The target was the Holliday junction resolvase RusA.

Target sequence: MKLKLIIDNNVLDKYNKYYFKKHPRARKVPIEKPIHPSINVWMILMRPAMNLLKQKWKDFIIWYINDLGYQDFKIGNCIIEYTYFMPTKRRADNDNMTPKFINDGLVESGFLVDDDYKHLKKIILACDYDKNNPRTEIVVYINGQINIEEVIE

Starting minibinder: SEEFIRLMAQFLAAQADDDYERGIELLKQIAAVNEEMRPILEKYASVQRAIVNGEGDEEENLEDQADLSVQLYEALVAAGLEEAIEEEYLSQ

Modelled complex:
């Protein structure tokens, strides 16, 4: 069984409206880009700033899972593919795009039971380019095998 | 330059150790040797000083630091320096 979640600017616009209703004094959008921050960015933050960034992403993912109606799905055995479609052709190393904050939200929303190796068996990270529609595509293979030809193209 | 790369690696180490006073001083030293990134680095140092001193609105300052971290990383990528800084950091 396969589920596909897409985080694009339309999803962010919906979340921003929800967020500002809940936080009427907020001055900045909570999530500026539909792409998880690179490890190189959050590694240089002061620890409180990194924790704030982590919490903003986690809250966004919890909201998104709830908006889709997938809260408490309790997926206990899966493989997840994360593909980041970048708005520029700049160099991007796949292994710097670890989805740590996304996974925290997937677990806390109850979409996943846990993200340890016993529940989330494998992660596939990919980067691509799409100037007109930057986004994150998350494909969840529930209790299934991956077709390598489908993943590779 | 090699001095810029060395100072940036020391800055990353200071942040990893929660040594934010040293982080601020390193940001100032880096700004002195790199005119192109000086505006970002000085603003980063100012925001980090405000956070350390408990000045201003804490959440706004933490959000500003996150924005500046993105800008700094993107500037390092544009200059082609991120890999060299990583190698220097890991060599220490």
């Amino acid at each position: 069984m396969k589920l596909k979640l897409i985080i694009d600017n339309n999803v962010l616009d919906k979340y921003n409206k929800y967020y500002f209703k809940k936080h009427p004094r907020a001055r900045k959008v909570p999530i500026e880009k539909p792409i998880h921050p690179s490890i190189n960015v959050w590694m240089i933050l002061m620890r409180p700033a990194m924790n704030l960034l982590k919490q903003k992403w986690k809250d966004f993912i919890i909201w998104y899972i709830n908006d889709l109606g997938y809260q408490d799905f309790k997926i206990g055995n899966c493989i997840i593919e994360y593909t980041y479609f970048m708005p520029t052709k700049r160099r991007a190393d796949n292994d710097n795009m670890t989805p740590k904050f996304i996974n925290d939200g997937l677990v806390e929303s109850g979409f996943l039971v846990d993200d340890d190796y016993k529940h989330l068996k494998k992660i596939i990270l990919a980067c691509d380019y799409d100037k007109n529609n930057p986004r994150t595509e998350i494909v969840v293979y529930i209790n299934g095998q991956i077709n390598i030809e489908e993943v590779i193209e | 330059s090699e001095e810029f790369i060395r100072l940036m690696a020391q800055f990353l180490a200071a942040q990893a150790d929660d040594d934010y006073e040293r982080g601020i001083e390193l940001l100032k030293q880096i700004a002195a040797v790199n005119e192109e990134m000086r505006p970002i680095l000085e603003k980063y140092a100012s925001v980090q000083r405000a956070i350390v001193n408990g000045e201003g609105d804490e959440e706004e300052n933490l959000e500003d630091q996150a924005d500046l971290s993105v800008q700094l990383y993107e500037a390092l990528v544009a200059a082609g320096l991120e890999e060299a800084i990583e190698e220097e950091y890991l060599s220490q």

All structures and binding effects described here were inferred by computation, not observed in an experiment.

It was through Q15E that the binder was first modified, and its predicted affinity fell. Gln15, in the binder's first helix, had hydrogen-bonded to the backbone of target Ile44. Glutamate has nearly the same shape but cannot donate a hydrogen bond, which may explain the loss, although the variant had no reliable pose to inspect. The starting sequence remained the working design.

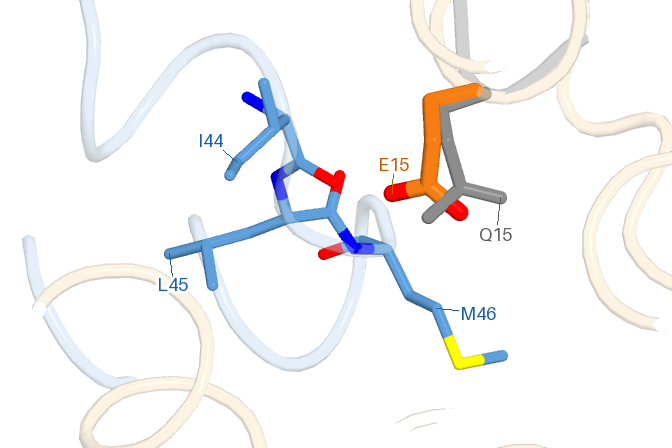
Q15E laid onto the earlier pose, with the old side chain gray, the new one orange, and target Ile44, Leu45 and Met46 blue. These views use one predicted model apiece and draw its polar contacts as dashes; only those that persist from model to model count as bonds in the text.

The computed verdict on I30M+Q48L+D64N+Q65E was reduced binding. Binder Ile30 had made no steady contact, but Gln48 had rested on target Met46, Asp64 had paired with target Lys28, and Gln65 had lain against target Leu45 and Met46, hydrogen-bonding to the latter's backbone. No dependable pose emerged. Losing a salt bridge and replacing another amide with an acid were both plausible costs, though they could not be separated.

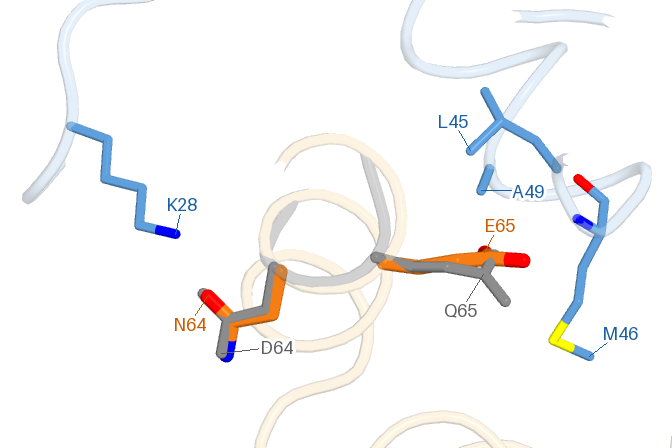
Q65E and D64N laid onto the earlier pose, beside target Lys28, Leu45, Met46 and Ala49.

Predicted binding with S69A improved greatly. In the binder's fourth helix, Ala69 sat against target Ile44 and Leu45 just as the serine had. Elsewhere, binder Phe11 and Tyr44 gained packing against target Ile44, and binder Leu12 against target Met43. A hydroxyl is costly to bury without a partner, so removing it probably let the binder settle better onto this hydrophobic patch. This variant became the working design.

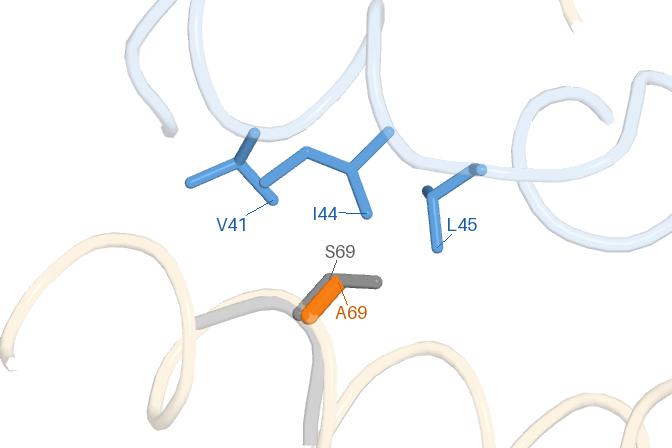
S69A with target Val41, Ile44 and Leu45.

Variant Q15V+E63R+D67P+V70S behaved in the prediction as a severely compromised binder, and could not be placed with confidence. The mutations removed the amide that bonded to the backbone of target Ile44, the acids that paired with target Lys56 and Lys28, and the valine that covered target Val41. Arginine facing a lysine, or proline at this point in the fourth helix, might have added to the damage.

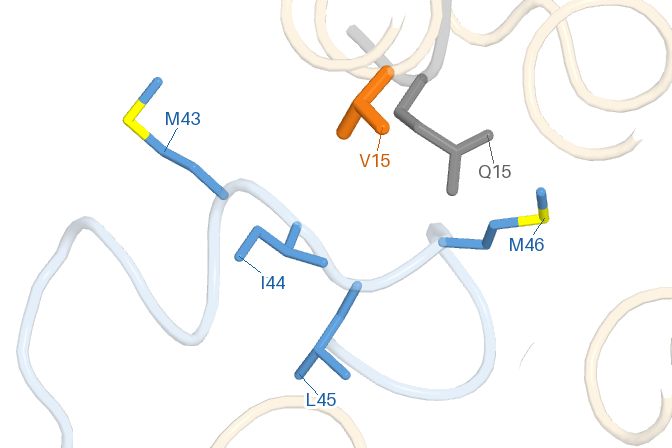
Q15V with target Met43, Ile44, Leu45 and Met46.

The model suggested that Q15L+Q48L+L62R+Q65N left affinity far lower than before, with no trustworthy pose. The binder's three glutamines had all engaged target Ile44 or Met46, while its Leu62 had nestled against target Pro48, Ala49 and Leu52. Arginine seemed a poor match for that nonpolar surface, and the shorter Asn65 of the binder may have been unable to reach the target backbone, but no mutation could be blamed alone.

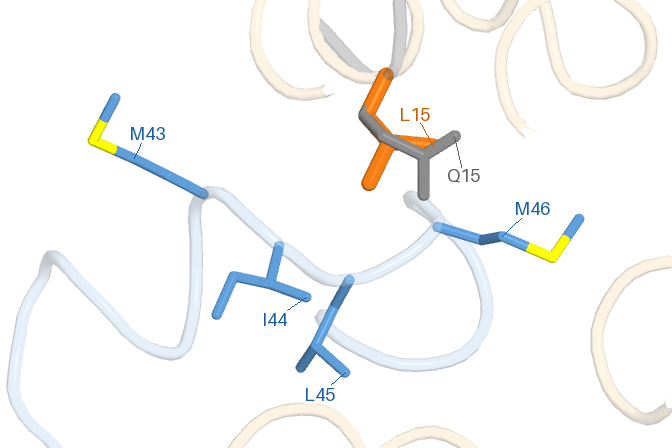
Q15L laid onto the earlier pose, near target Met43, Ile44, Leu45 and Met46.

The binder was next modified through A16E+Y20M+E59L+A69F, and its expected affinity fell sharply as it adopted a different pose. Binder residue 16 kept its backbone hydrogen bond to target Arg47, but Met20 only grazed target Asn51, whereas Tyr20 had held target Met46 and Arg47. Binder residue 59, formerly just brushing target Leu52, now lay against target Tyr19, His23, Gln55, Lys56 and Asp59. Binder Phe69 met target Met46 and Pro48 instead of Ile44 and Leu45, suggesting that the ring did not fit where alanine had.

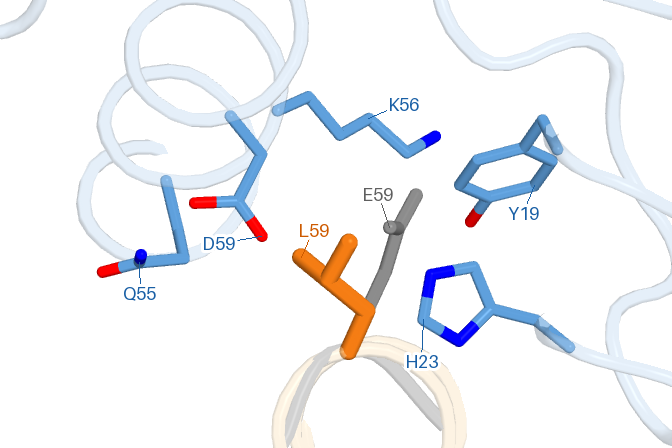
E59L with target Tyr19, His23, Gln55, Lys56 and Asp59, the old binder laid onto the new pose.

The verdict on A78E was essentially unchanged predicted binding. Binder Ala78 had had no steady partner, and the glutamate formed a salt bridge with target Arg90. Such pairs often repay little more than the cost of taking the charges out of water, as may have happened here. The mutation was not retained at this step.

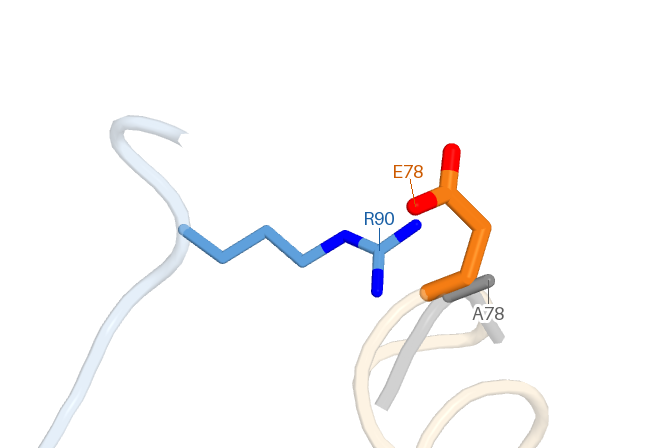
A78E with target Arg90.

Modelled binding with E63L+V70P improved. Binder residue 63 gave up its salt bridge with target Lys56 to lie against target Lys28 and Leu52, while Pro70 covered target Val41 as the valine had. Binder Tyr20, Glu59 and Asp64 gained packing against target Pro48, Leu52 and Lys28, respectively. Binder Leu72 lost touch with target Ile44, and binder Glu83 no longer sat near the like charge of target Asp93. Proline usually strains a helix, so perhaps the broader repacking outweighed that cost. Both mutations entered the working design, their separate effects unknown.

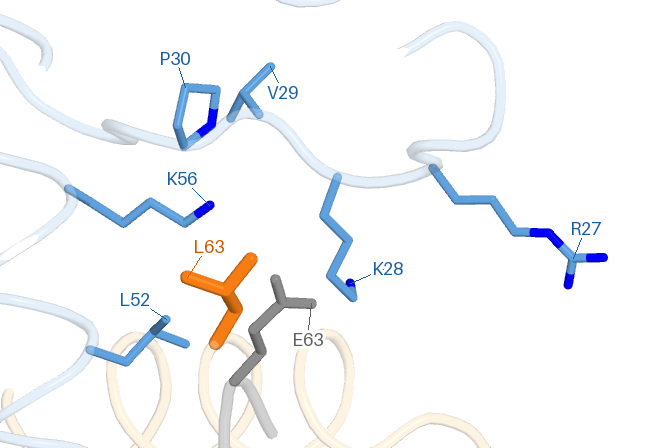
E63L with target Arg27, Lys28, Val29, Pro30, Leu52 and Lys56.

Variant D17E+L62D+L63E+P70V was predicted to behave as a much weaker binder, without a credible pose. Two of these mutations simply undid the previous step, and binder Asp17 had made no steady contact. The likeliest further cost came from L62D, which put an acid where leucine had covered target Pro48, Ala49 and Leu52, a surface offering no countercharge.

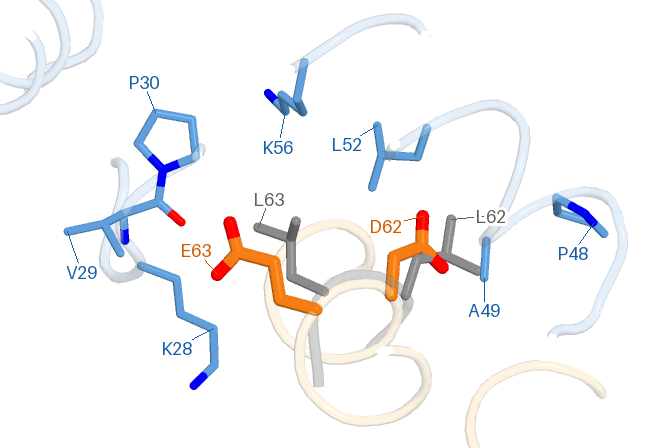
L63E and L62D laid onto the earlier pose, near target Lys28, Pro48, Ala49, Leu52 and Lys56.

The model suggested that Q48A left affinity much lower than that of the working design. Gln48, in the binder's third helix, had pressed against target Met46, which alanine scarcely reached. Binder Gln65 picked up target Ala49, but binder Leu12 lost target Ile44, and the backbone hydrogen bond from binder Ala16 to target Arg47 disappeared. In this background, trimming one side chain apparently loosened contacts beyond its own.

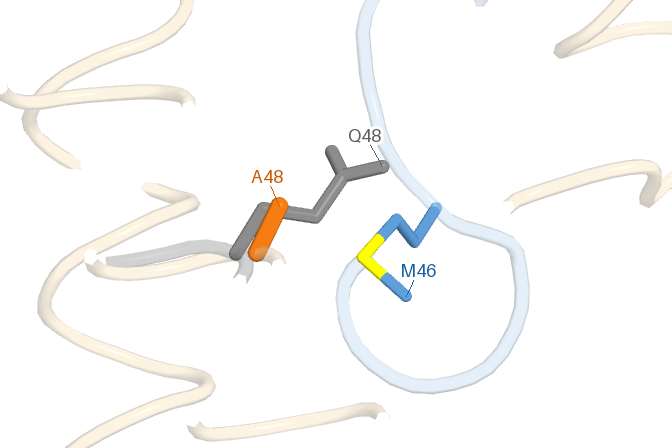
Q48A with target Met46.

When the binder was modified through I51P+L62W, its computed affinity dropped steeply and its placement became uncertain. Binder Ile51 had helped enclose target Met46, and Leu62 had fitted against target Pro48, Ala49 and Leu52. Proline may have distorted the third helix, tryptophan may have been too bulky for the leucine's site, or both.

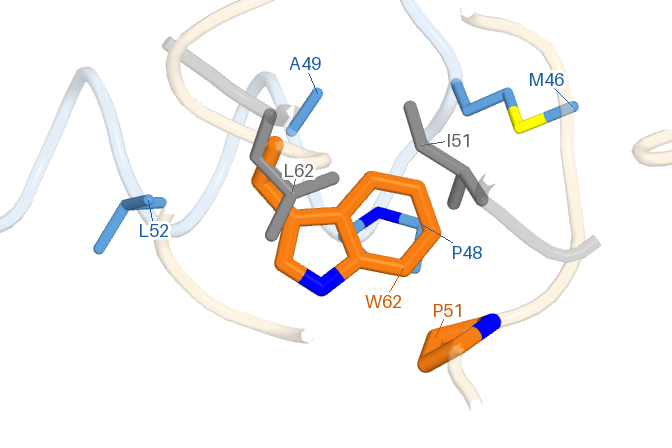
L62W and I51P with target Met46, Pro48, Ala49 and Leu52.

The predicted verdict on Q15L+E59Y+L62Q+Q65S was greatly reduced binding, again without a reliable pose. Binder Glu59 had by now acquired a hydrogen bond to target Tyr19, packing against target Leu52 and a salt bridge with target Lys56. The variant removed that charge, made binder position 62 polar, and replaced both glutamines that bonded to the target backbone. Any of these could have contributed.

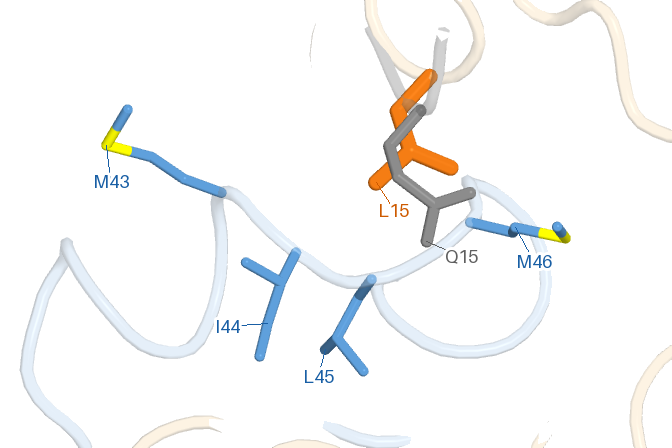
Q15L with target Met43, Ile44, Leu45 and Met46.

Binding with L63E+A66I+Y73A+A78E was predicted to improve. Binder Ala66 had touched only target Leu53, whereas isoleucine spanned target Leu45, Ala49, Leu52 and Leu53. Binder Glu63 recovered the salt bridge with target Lys56, and Glu78 paired with target Arg90. Binder Ala73 lacked the tyrosine's hydrogen bond to target Asn40 but sat against both that residue and target Val41. Binder Val77 and Leu81 also reached target Asn40, and Leu72 regained target Ile44, while binder Leu12, Tyr20 and Glu59 lost their packing against target Ile44, Pro48 and Leu52, respectively.

Fuller coverage of the hydrophobic surface was an attractive explanation, as was a closer approach once the tyrosine was gone, but neither was tested alone. All four mutations were carried into the working design.

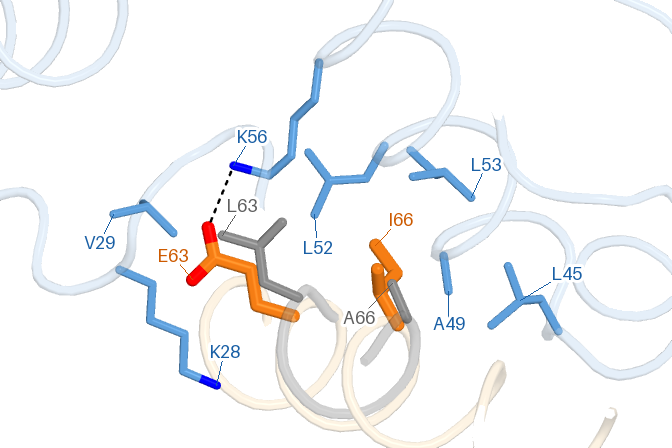
L63E and A66I with target Lys28, Leu45, Ala49, Leu52, Leu53 and Lys56.

Variant Q48A+I85F behaved in the model as a binder roughly equivalent to the working design, and was not adopted. Binder Ala48 again scarcely reached target Met46, while Phe85, in the fifth helix, lay against target Met43 as the isoleucine had. Unlike Q48A alone, this variant shed no contacts elsewhere. Either the phenylalanine compensated or the remodelled fourth helix made the glutamine less important; the contacts did not settle which.

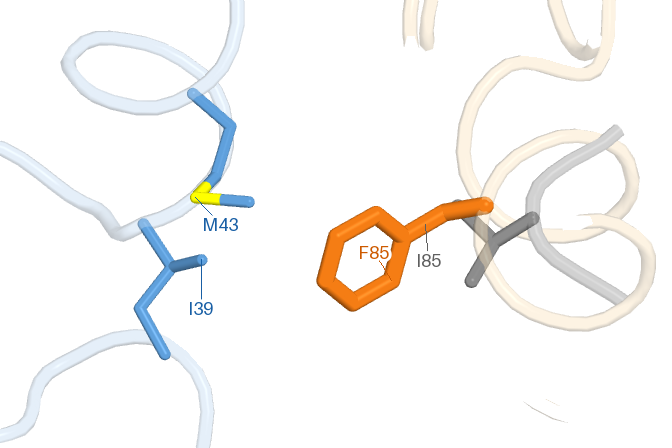
I85F with target Ile39 and Met43.

The model suggested that L12P+E82L left affinity about where it was. Binder Pro12 kept the leucine's contact with target Met43, and Leu82 removed an acid close to target Asp93 without finding a steady partner. Binder Gln15 gained packing against target Ile44, but binder Leu81 and Ile85 lost target Asn40 and Met43, respectively. Gains and losses may have cancelled, and the working design stayed unchanged.

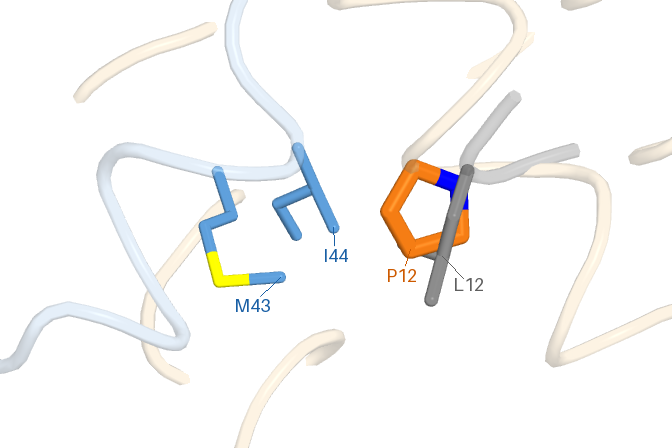
L12P with target Met43 and Ile44.

The best design overall was therefore the one produced by L63E+A66I+Y73A+A78E. It differed from the start by A66I+S69A+V70P+Y73A+A78E and was predicted to bind far better, with a confidently modelled interface.

Final design: SEEFIRLMAQFLAAQADDDYERGIELLKQIAAVNEEMRPILEKYASVQRAIVNGEGDEEENLEDQIDLAPQLAEALVEAGLEEAIEEEYLSQ

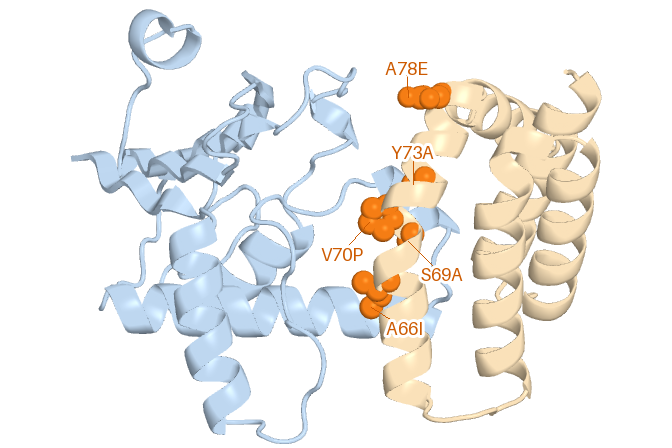
The final complex, with the target pale blue, the binder pale orange, and side chains that differ from the start as orange spheres.

Taken together, the predictions favored a close nonpolar fit between the binder's fourth helix and the target surface from Val41 to Leu53. The clearest evidence was for a small nonpolar side chain, alanine, at binder position 69. Leucine at 62 persisted throughout, while isoleucine at 66, proline at 70 and alanine at 73 were favored as parts of combinations. Around this core, the predictions favored keeping binder Gln15 and Gln65 as neutral amides bonded to the target backbone. Binder Tyr20 and Tyr44 made further bonds to that backbone, and binder Tyr20, Gln48 and Ile51 surrounded target Met46, although the need for Gln48 depended on context.

Acids at binder positions 18, 63, 64, 67, 74 and 78 complemented target Arg47, Lys56, Lys28 and Arg90, but the one salt bridge added in isolation brought no clear predicted gain. The predictions disfavored an acid at binder position 15 and, with less certainty because the mutations came in groups, polar, charged or oversized residues at 62, replacements for Gln65, a large ring at 69, and proline at 51 or 67.